Client: Which surface of the target, a DNA-binding protein from Actinomycetes, does this minibinder cover?

Target: MLVEVEGIAKFPRSPLLAQVNTAIGRTAVRWCGDPAAGPGEYHVEWTVDEDIFWGRNAKPAVGDGPEIRPGGHCVVLRGLLSHTKDGVGMLDLDGTVILLDLADPLPDGVSGTWIELYIECERIALYPYDL

Starting binder: SRKRVVIEKFGDKVLVIVIKPTKKGTIVVQVVVVKKNEDGEVVETTLLVVYKKIGGIPFILEIEEIYLSPNAEPLTEEEKRRIAEEVAKYV

The predicted pose of the binder on its target:
Amino acid sequence: MLVEVEGIAKFPRSPLLAQVNTAIGRTAVRWCGDPAAGPGEYHVEWTVDEDIFWGRNAKPAVGDGPEIRPGGHCVVLRGLLSHTKDGVGMLDLDGTVILLDLADPLPDGVSGTWIELYIECERIALYPYDL
Amino acid sequence: SRKRVVIEKFGDKVLVIVIKPTKKGTIVVQVVVVKKNEDGEVVETTLLVVYKKIGGIPFILEIEEIYLSPNAEPLTEEEKRRIAEEVAKYV
């Protein structure tokens, strides 16, 4: 995914955070690139580093289409949910696939639907790469 | 989380390799292949490489490739060997 990094900052007791603007919304997330990186455009991969508990931090979306937005003390990620035959969850976030650590099997009928994840910004990580 | 992210360049390609061991004893590897097309546009394609233990002691690793992008190309032998090196750390 191509994102615009508006700034990178270290806050007390927090990992390095980036403020990012994407085609589907703006948020703060953990930055796993160079701490000295300046504002600019970056190609990134996303990870979600928290277990997924359906009904707690993962819920049906009230709308369709990809979105990233602030949700109070968390980041909201809206994407299309799927899973492998072996039960590994996947979120399609505007063409970027994020592997999900499912705590429990998904309920019947949830795969193939739009869902929202509610994840603390420190548990969402961006990995920049150069071509 | 037990995920590991490995980013490597293979000629004109970048591979973003996300390795996730599962609670069922499989290892799921997401491979994002990134390159520029003829128009200079960045194109990303995604596949999964799933490693599954078959049997007990000794066991066999079954390997399954799942193409998540319609234009995803097979991994080269060099790319497969590199992924296998990282996966070996979990076996």

Consultant: It covers target strands carrying Val88, Met90, Val97, Leu99 and Glu45, with acidic loops alongside and a tail bearing Tyr129 and Leu131. All structures and binding effects here are computed, presumably reasonable estimates rather than measurements.

Client: Does methionine in place of the binder's Lys9 give the target a stronger partner?

Consultant: No, a weaker one is predicted. Lys9 only grazes target Leu131, and methionine makes no steady contact. The binder shifts, and its Lys3 loses several contacts, for no obvious local reason.

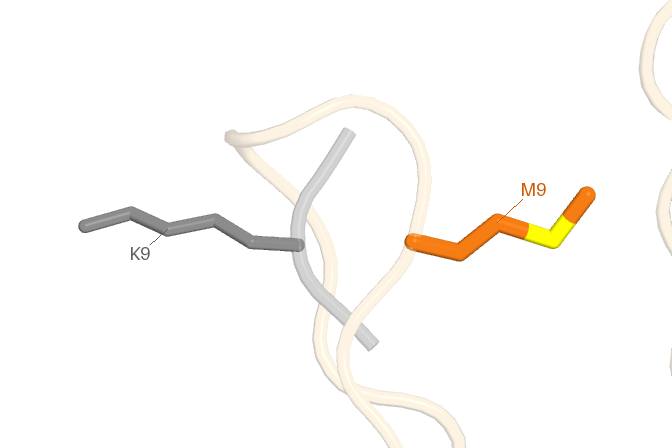
Methionine in place of Lys9, with the old binder overlaid on the new pose: old side chains are gray, new ones orange and target residues blue, though none is close enough here. Dashes in these pictures mark polar contacts in a single prediction; the text goes by what most predictions agree on, which may be fewer bonds.

Client: Does valine in place of Gln30 improve binding, or is it a liability?

Consultant: It's a predicted liability. Glutamine hydrogen-bonds to the target's Glu45 and Val97 backbone. Valine's nonpolar side chain can do neither, and keeps only the packing against target Leu99.

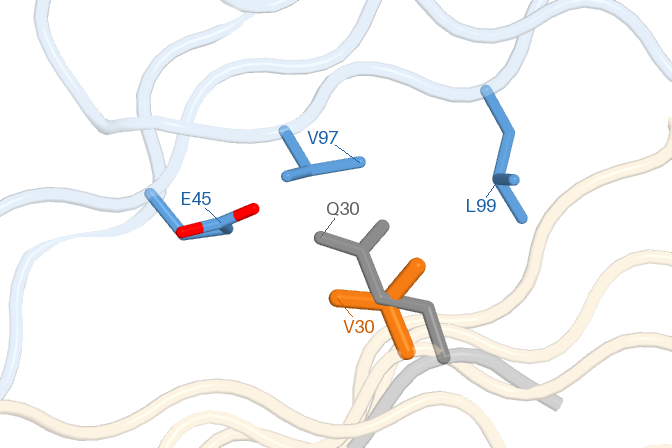
Valine in place of Gln30, with target Glu45, Val97 and Leu99.

Client: Suppose someone puts arginine in place of Ile7 and lysine in place of Glu64. Is that an upgrade?

Consultant: No, more of a wash, as modelled. Position 7 trades packing on target Tyr129 for a hydrogen bond to the Pro128 backbone. Position 64 loses both attraction to target Lys85 and repulsion from Asp86, so the effects may cancel.

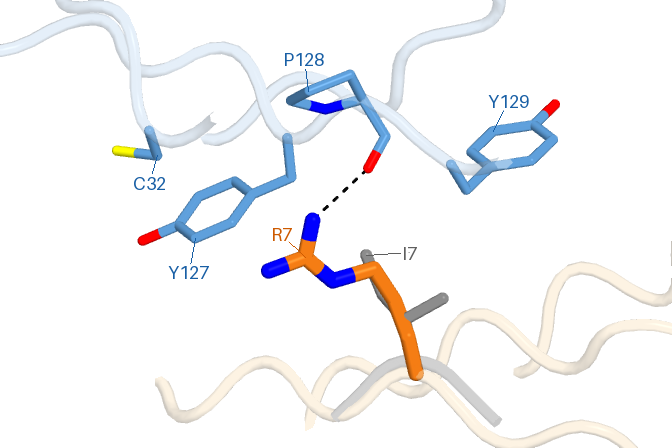
Arginine in place of Ile7, with target Tyr127, Pro128 and Tyr129.

Client: Does asparagine in place of Gln30 make a stronger partner?

Consultant: No, a weaker one is expected. The shorter amide still bonds to the target's Val97 backbone but misses Glu45, suggesting that reach matters.

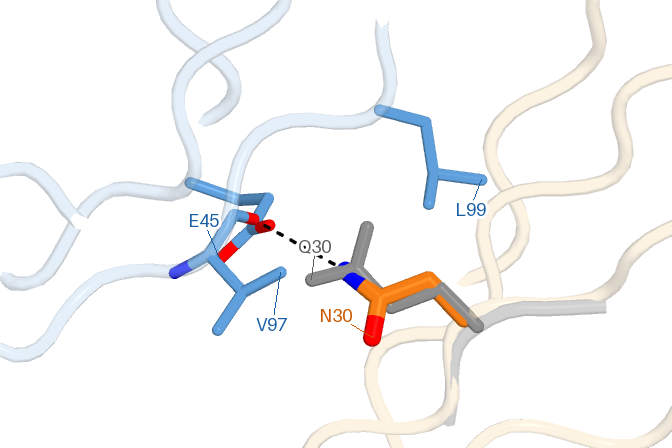
Asparagine in place of Gln30, with target Glu45, Val97 and Leu99.

Client: Is threonine in place of Val5 an improvement or a liability?

Consultant: A liability, by prediction. Both rest against target Tyr127, but a hydroxyl probably suits that ring less than a methyl does.

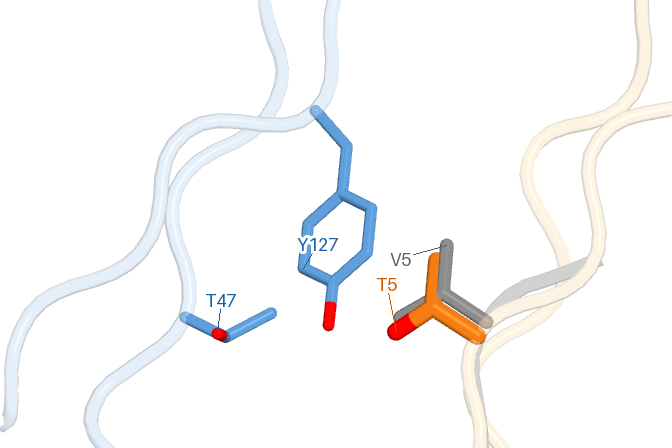
Threonine in place of Val5, with target Thr47 and Tyr127.

Client: Would valine in place of Ile7, with methionine in place of Val34, be an upgrade?

Consultant: No, a computed downgrade. Both positions still touch target Tyr129, and position 34 keeps Leu131. Contacts rearrange elsewhere, and neither substitution can be blamed alone.

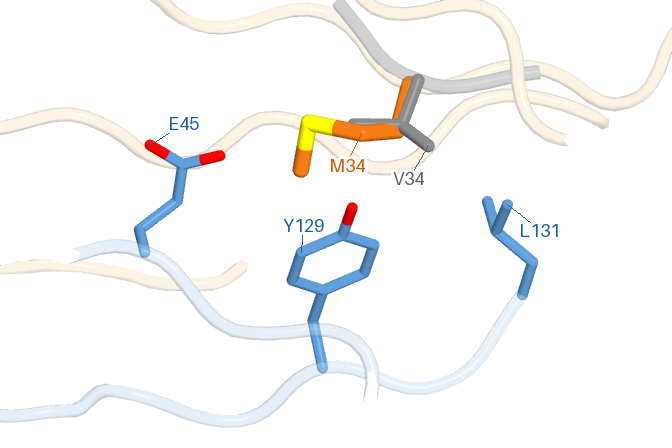
Methionine in place of Val34, with target Glu45, Tyr129 and Leu131.

Client: Does arginine in place of Val32 give a stronger partner?

Consultant: No, an equivalent one is predicted. Valine only brushes target Glu45, whereas arginine forms a salt bridge with it and bonds to the Val97 backbone. Binder Glu44 loses two hydrogen bonds, perhaps offsetting that gain.

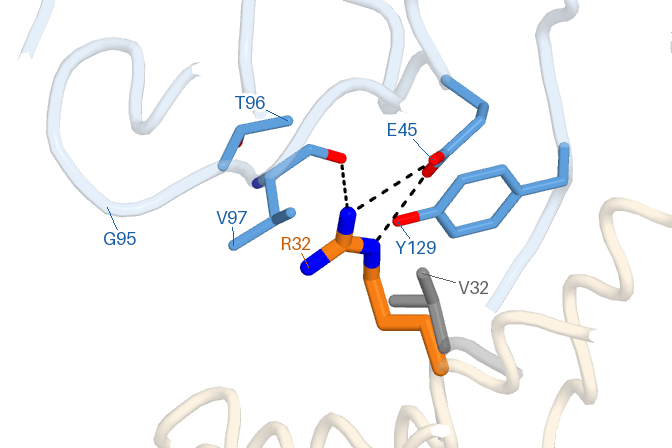
Arginine in place of Val32, with target Glu45, Val97 and Tyr129.

Client: Does phenylalanine in place of Val34 help or hurt?

Consultant: It hurts predicted binding badly. Like valine, it meets target Tyr129 and Leu131, but binder Val14 and Val42 each lose a contact. The ring may crowd this corner.

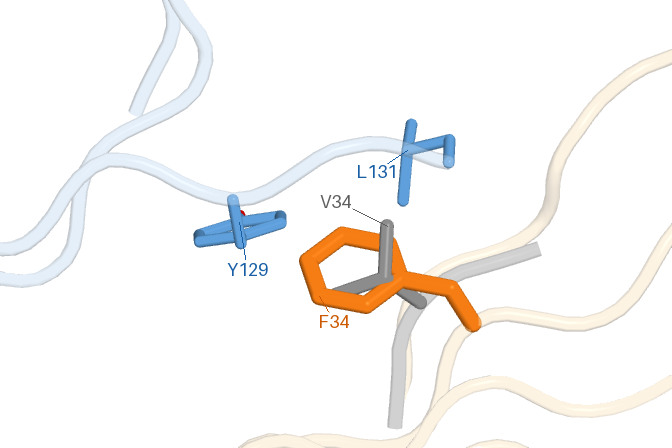
Phenylalanine in place of Val34, with target Tyr129 and Leu131.

Client: Suppose leucine goes in place of Val14. An upgrade?

Consultant: No, a modelled wash. Leucine keeps target Tyr129 and loses Leu131 without apparent cost. The starting binder remains the best design so far.

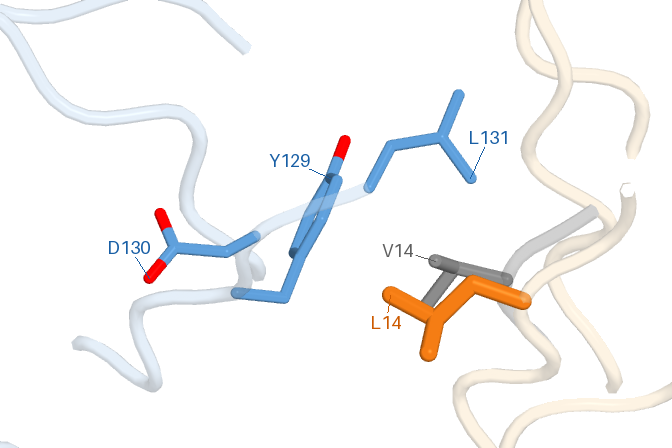
Leucine in place of Val14, with target Tyr129, Asp130 and Leu131.

Client: Does threonine in place of Val42 make a stronger partner?

Consultant: Yes, a stronger one is predicted, and it becomes the best design so far. Both residues lie against target His43 and Leu131, so local contacts don't explain the gain. Elsewhere, binder Thr26 gains a hydrogen bond to target Asp86.

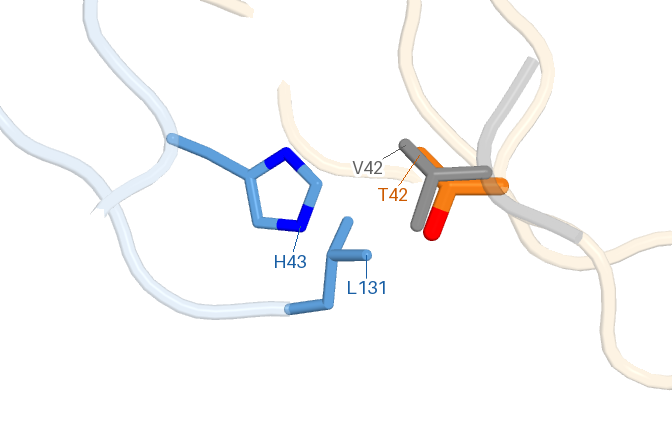
Threonine in place of Val42, with target His43 and Leu131.

Client: Does arginine in place of Lys24 improve on that, or is it a liability?

Consultant: It's an expected liability. Lysine bonds to the target's Lys85 backbone and leans on Asp86. Arginine holds neither contact, so positive charge alone seems insufficient.

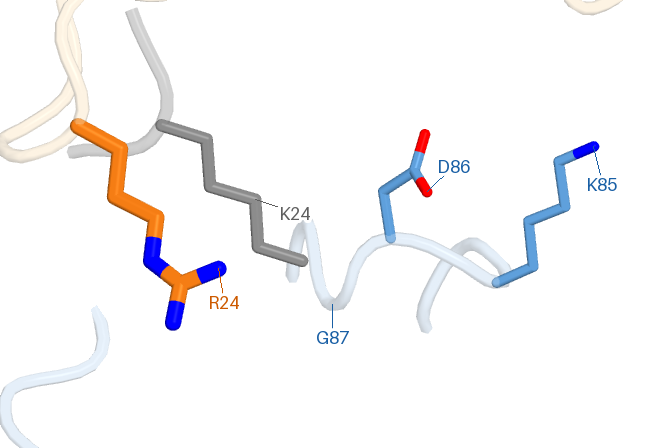
Arginine in place of Lys24, with target Lys85, Asp86 and Gly87.

Client: Would methionine in place of Lys20 be an upgrade?

Consultant: Yes, a predicted upgrade, and it is carried forward. Methionine gives up the salt bridge to target Asp101 but keeps packing there and on Val88, adding Leu99 and Leu100. Covering this greasy patch apparently outweighs the lost polar contacts, including binder Gln30's bond to target Glu45.

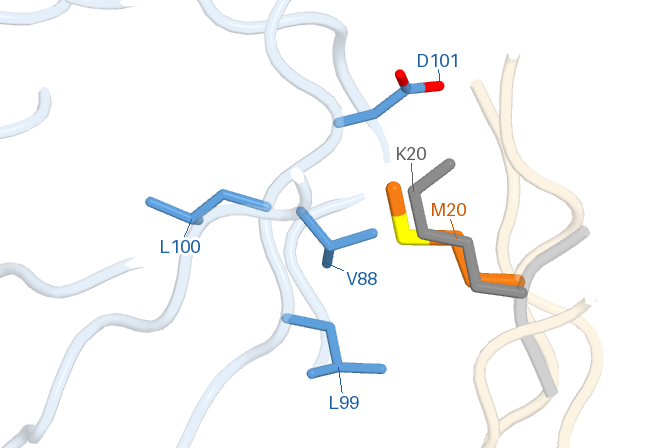
Methionine in place of Lys20, with target Val88, Leu99, Leu100 and Asp101.

Client: Does asparagine in place of Ser1 give a stronger partner than the best design so far?

Consultant: No, a far weaker one, as computed. Serine hydrogen-bonds with target Asp49, Asp51 and Asp101. Asparagine holds none of them, and binder Lys3 loses its bonds to target Val48 and Asp49, suggesting this end slips out of position.

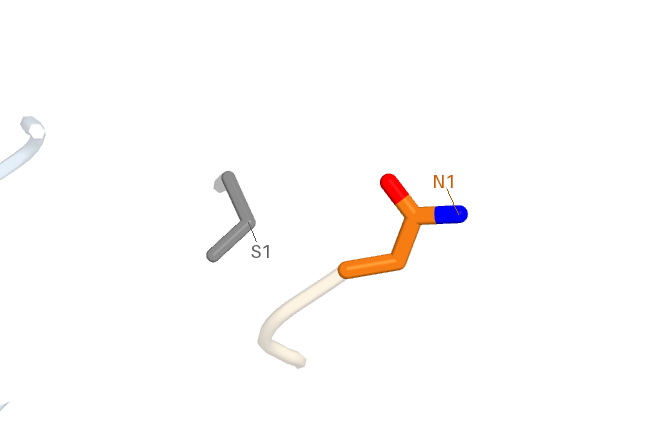
Asparagine in place of Ser1, with the old binder overlaid on the new pose and no target residue close enough to draw.

Client: Is valine in place of Tyr67 an improvement or a liability?

Consultant: Neither; it's predicted to be neutral. Tyrosine sits against target Gly95, while valine only skims Gly95 and Val97, so that packing probably contributes little.

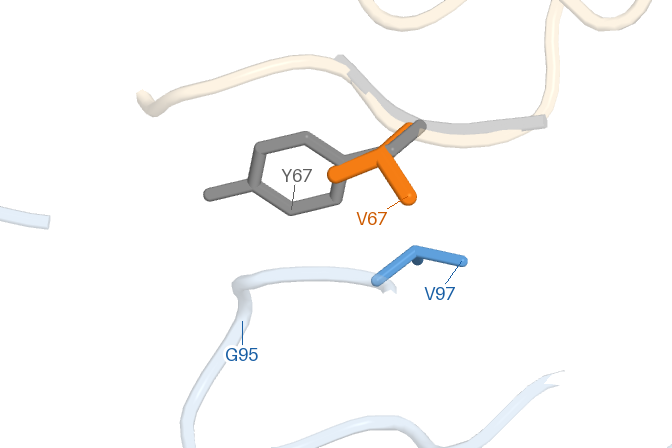
Valine in place of Tyr67, with target Gly95 and Val97.

Client: Suppose someone puts glutamine in place of Val28 and valine in place of Glu44. An upgrade?

Consultant: No, a computed wash. Position 28 keeps target Val88 and turns packing on Asp86 into a hydrogen bond, while position 44 loses its bond to target Tyr129. The two may balance.

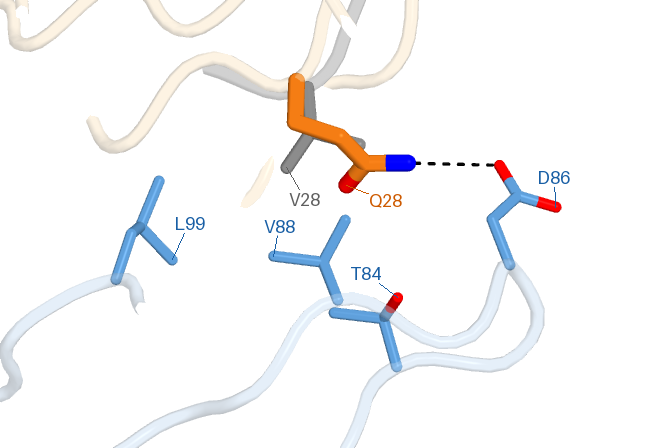
Glutamine in place of Val28, with target Thr84, Asp86, Val88 and Leu99.

Client: Do alanine in place of Val34 and glutamate in place of Phe59 make a stronger partner?

Consultant: Yes, a stronger one is predicted, and both are kept. Alanine retains target Tyr129 but releases Leu131, and binder Val18 gains contact with target Thr47. Position 59 has no steady contact either way. Less bulk at 34 may let the binder settle, but neither substitution is isolated.

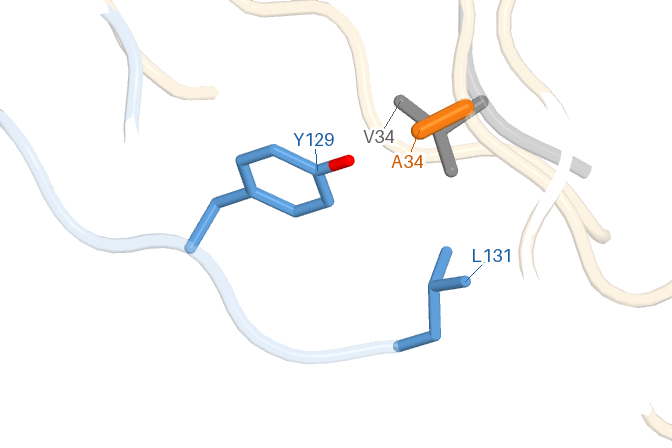
Alanine in place of Val34, with target Tyr129 and Leu131.

Client: Does arginine in place of Tyr67 help or hurt?

Consultant: Neither, as modelled. It exchanges packing on target Gly95 for a salt bridge with Asp92, again suggesting a tolerant position.

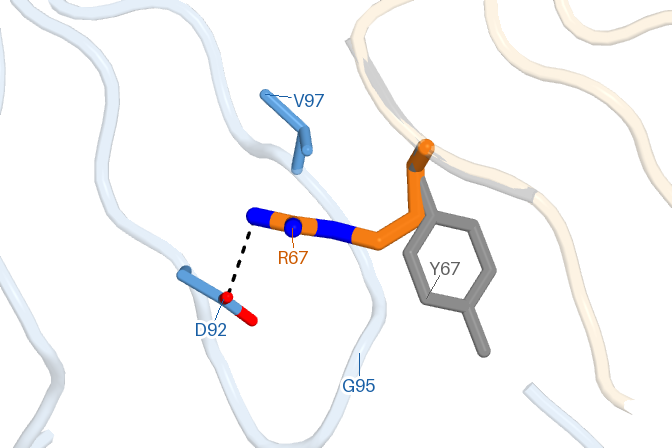
Arginine in place of Tyr67, with target Asp92, Gly95 and Val97.

Client: Would tyrosine in place of both Lys3 and Val32 be an upgrade?

Consultant: No, a large predicted downgrade. Tyr3 keeps the bond to the target's Val48 backbone but loses the one to Asp49. Tyr32 only grazes target Glu45, where valine packs. Either ring may fit poorly.

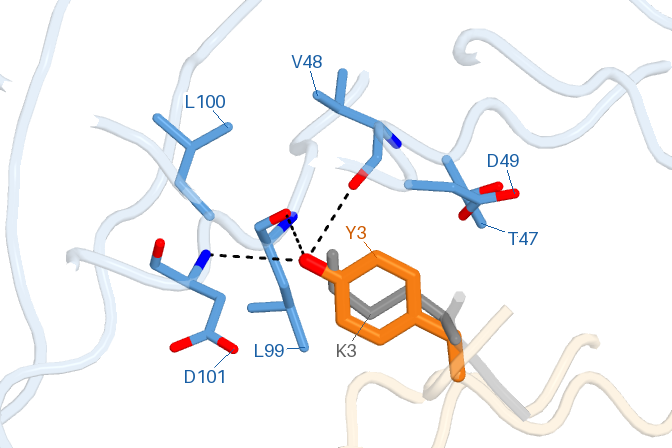
Tyrosine in place of Lys3, with target Thr47, Val48 and Asp49.

Client: Does tyrosine in place of Lys35 give a stronger partner?

Consultant: No, an equivalent one is expected. Both residues scarcely reach target Leu131, so little changes at the interface.

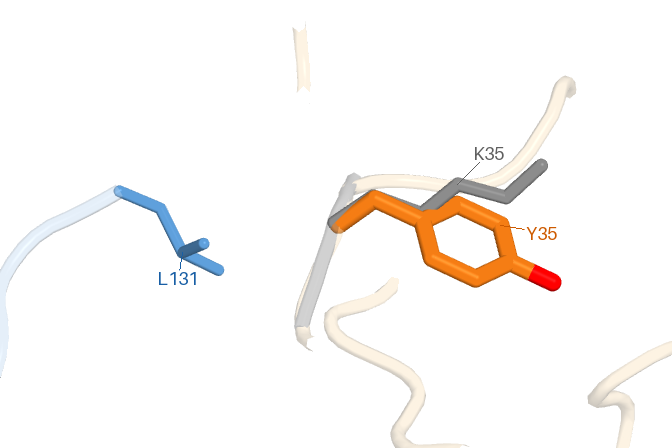
Tyrosine in place of Lys35, with target Leu131.

Client: Which design is best overall?

Consultant: The one combining Met20, Ala34, Thr42 and Glu59. It is predicted to bind far better than the start, with a confidently modelled interface.

Its sequence: SRKRVVIEKFGDKVLVIVIMPTKKGTIVVQVVVAKKNEDGETVETTLLVVYKKIGGIPEILEIEEIYLSPNAEPLTEEEKRRIAEEVAKYV

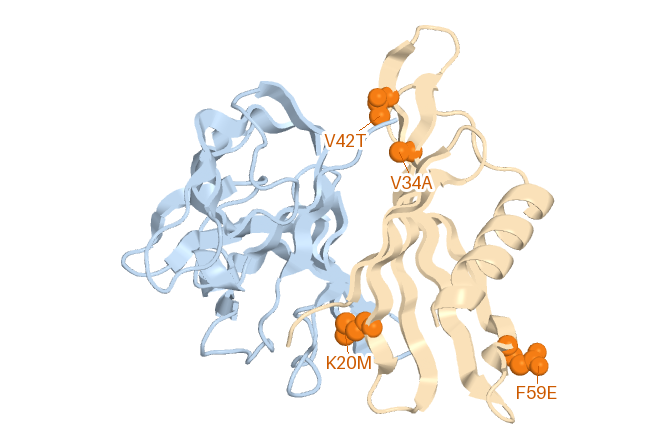
The final complex, with the target pale blue, the binder pale orange and side chains that differ from the start as orange spheres.

Client: What does this target want from a binder?

Consultant: The predictions favor a nonpolar face with well-placed polar contacts. On the binder, that means methionine at 20 over target Val88 and Leu99, valine at 5 against target Tyr127, and modest aliphatic side chains at 7, 14, 16 and 34 around target Tyr129. The favored polar residues are serine at 1 and lysine at 24 by the target's acidic loops, glutamine at 30 reaching its Val97 backbone, and threonine at 42 beside its His43.

They disfavor bulk at binder position 34, shorter side chains at 30, a hydroxyl at 5, methionine at 9 and paired tyrosines at 3 and 32. Even similar residues at 1 and 24 are costly, and added salt bridges at 32 or 67 bring no predicted gain.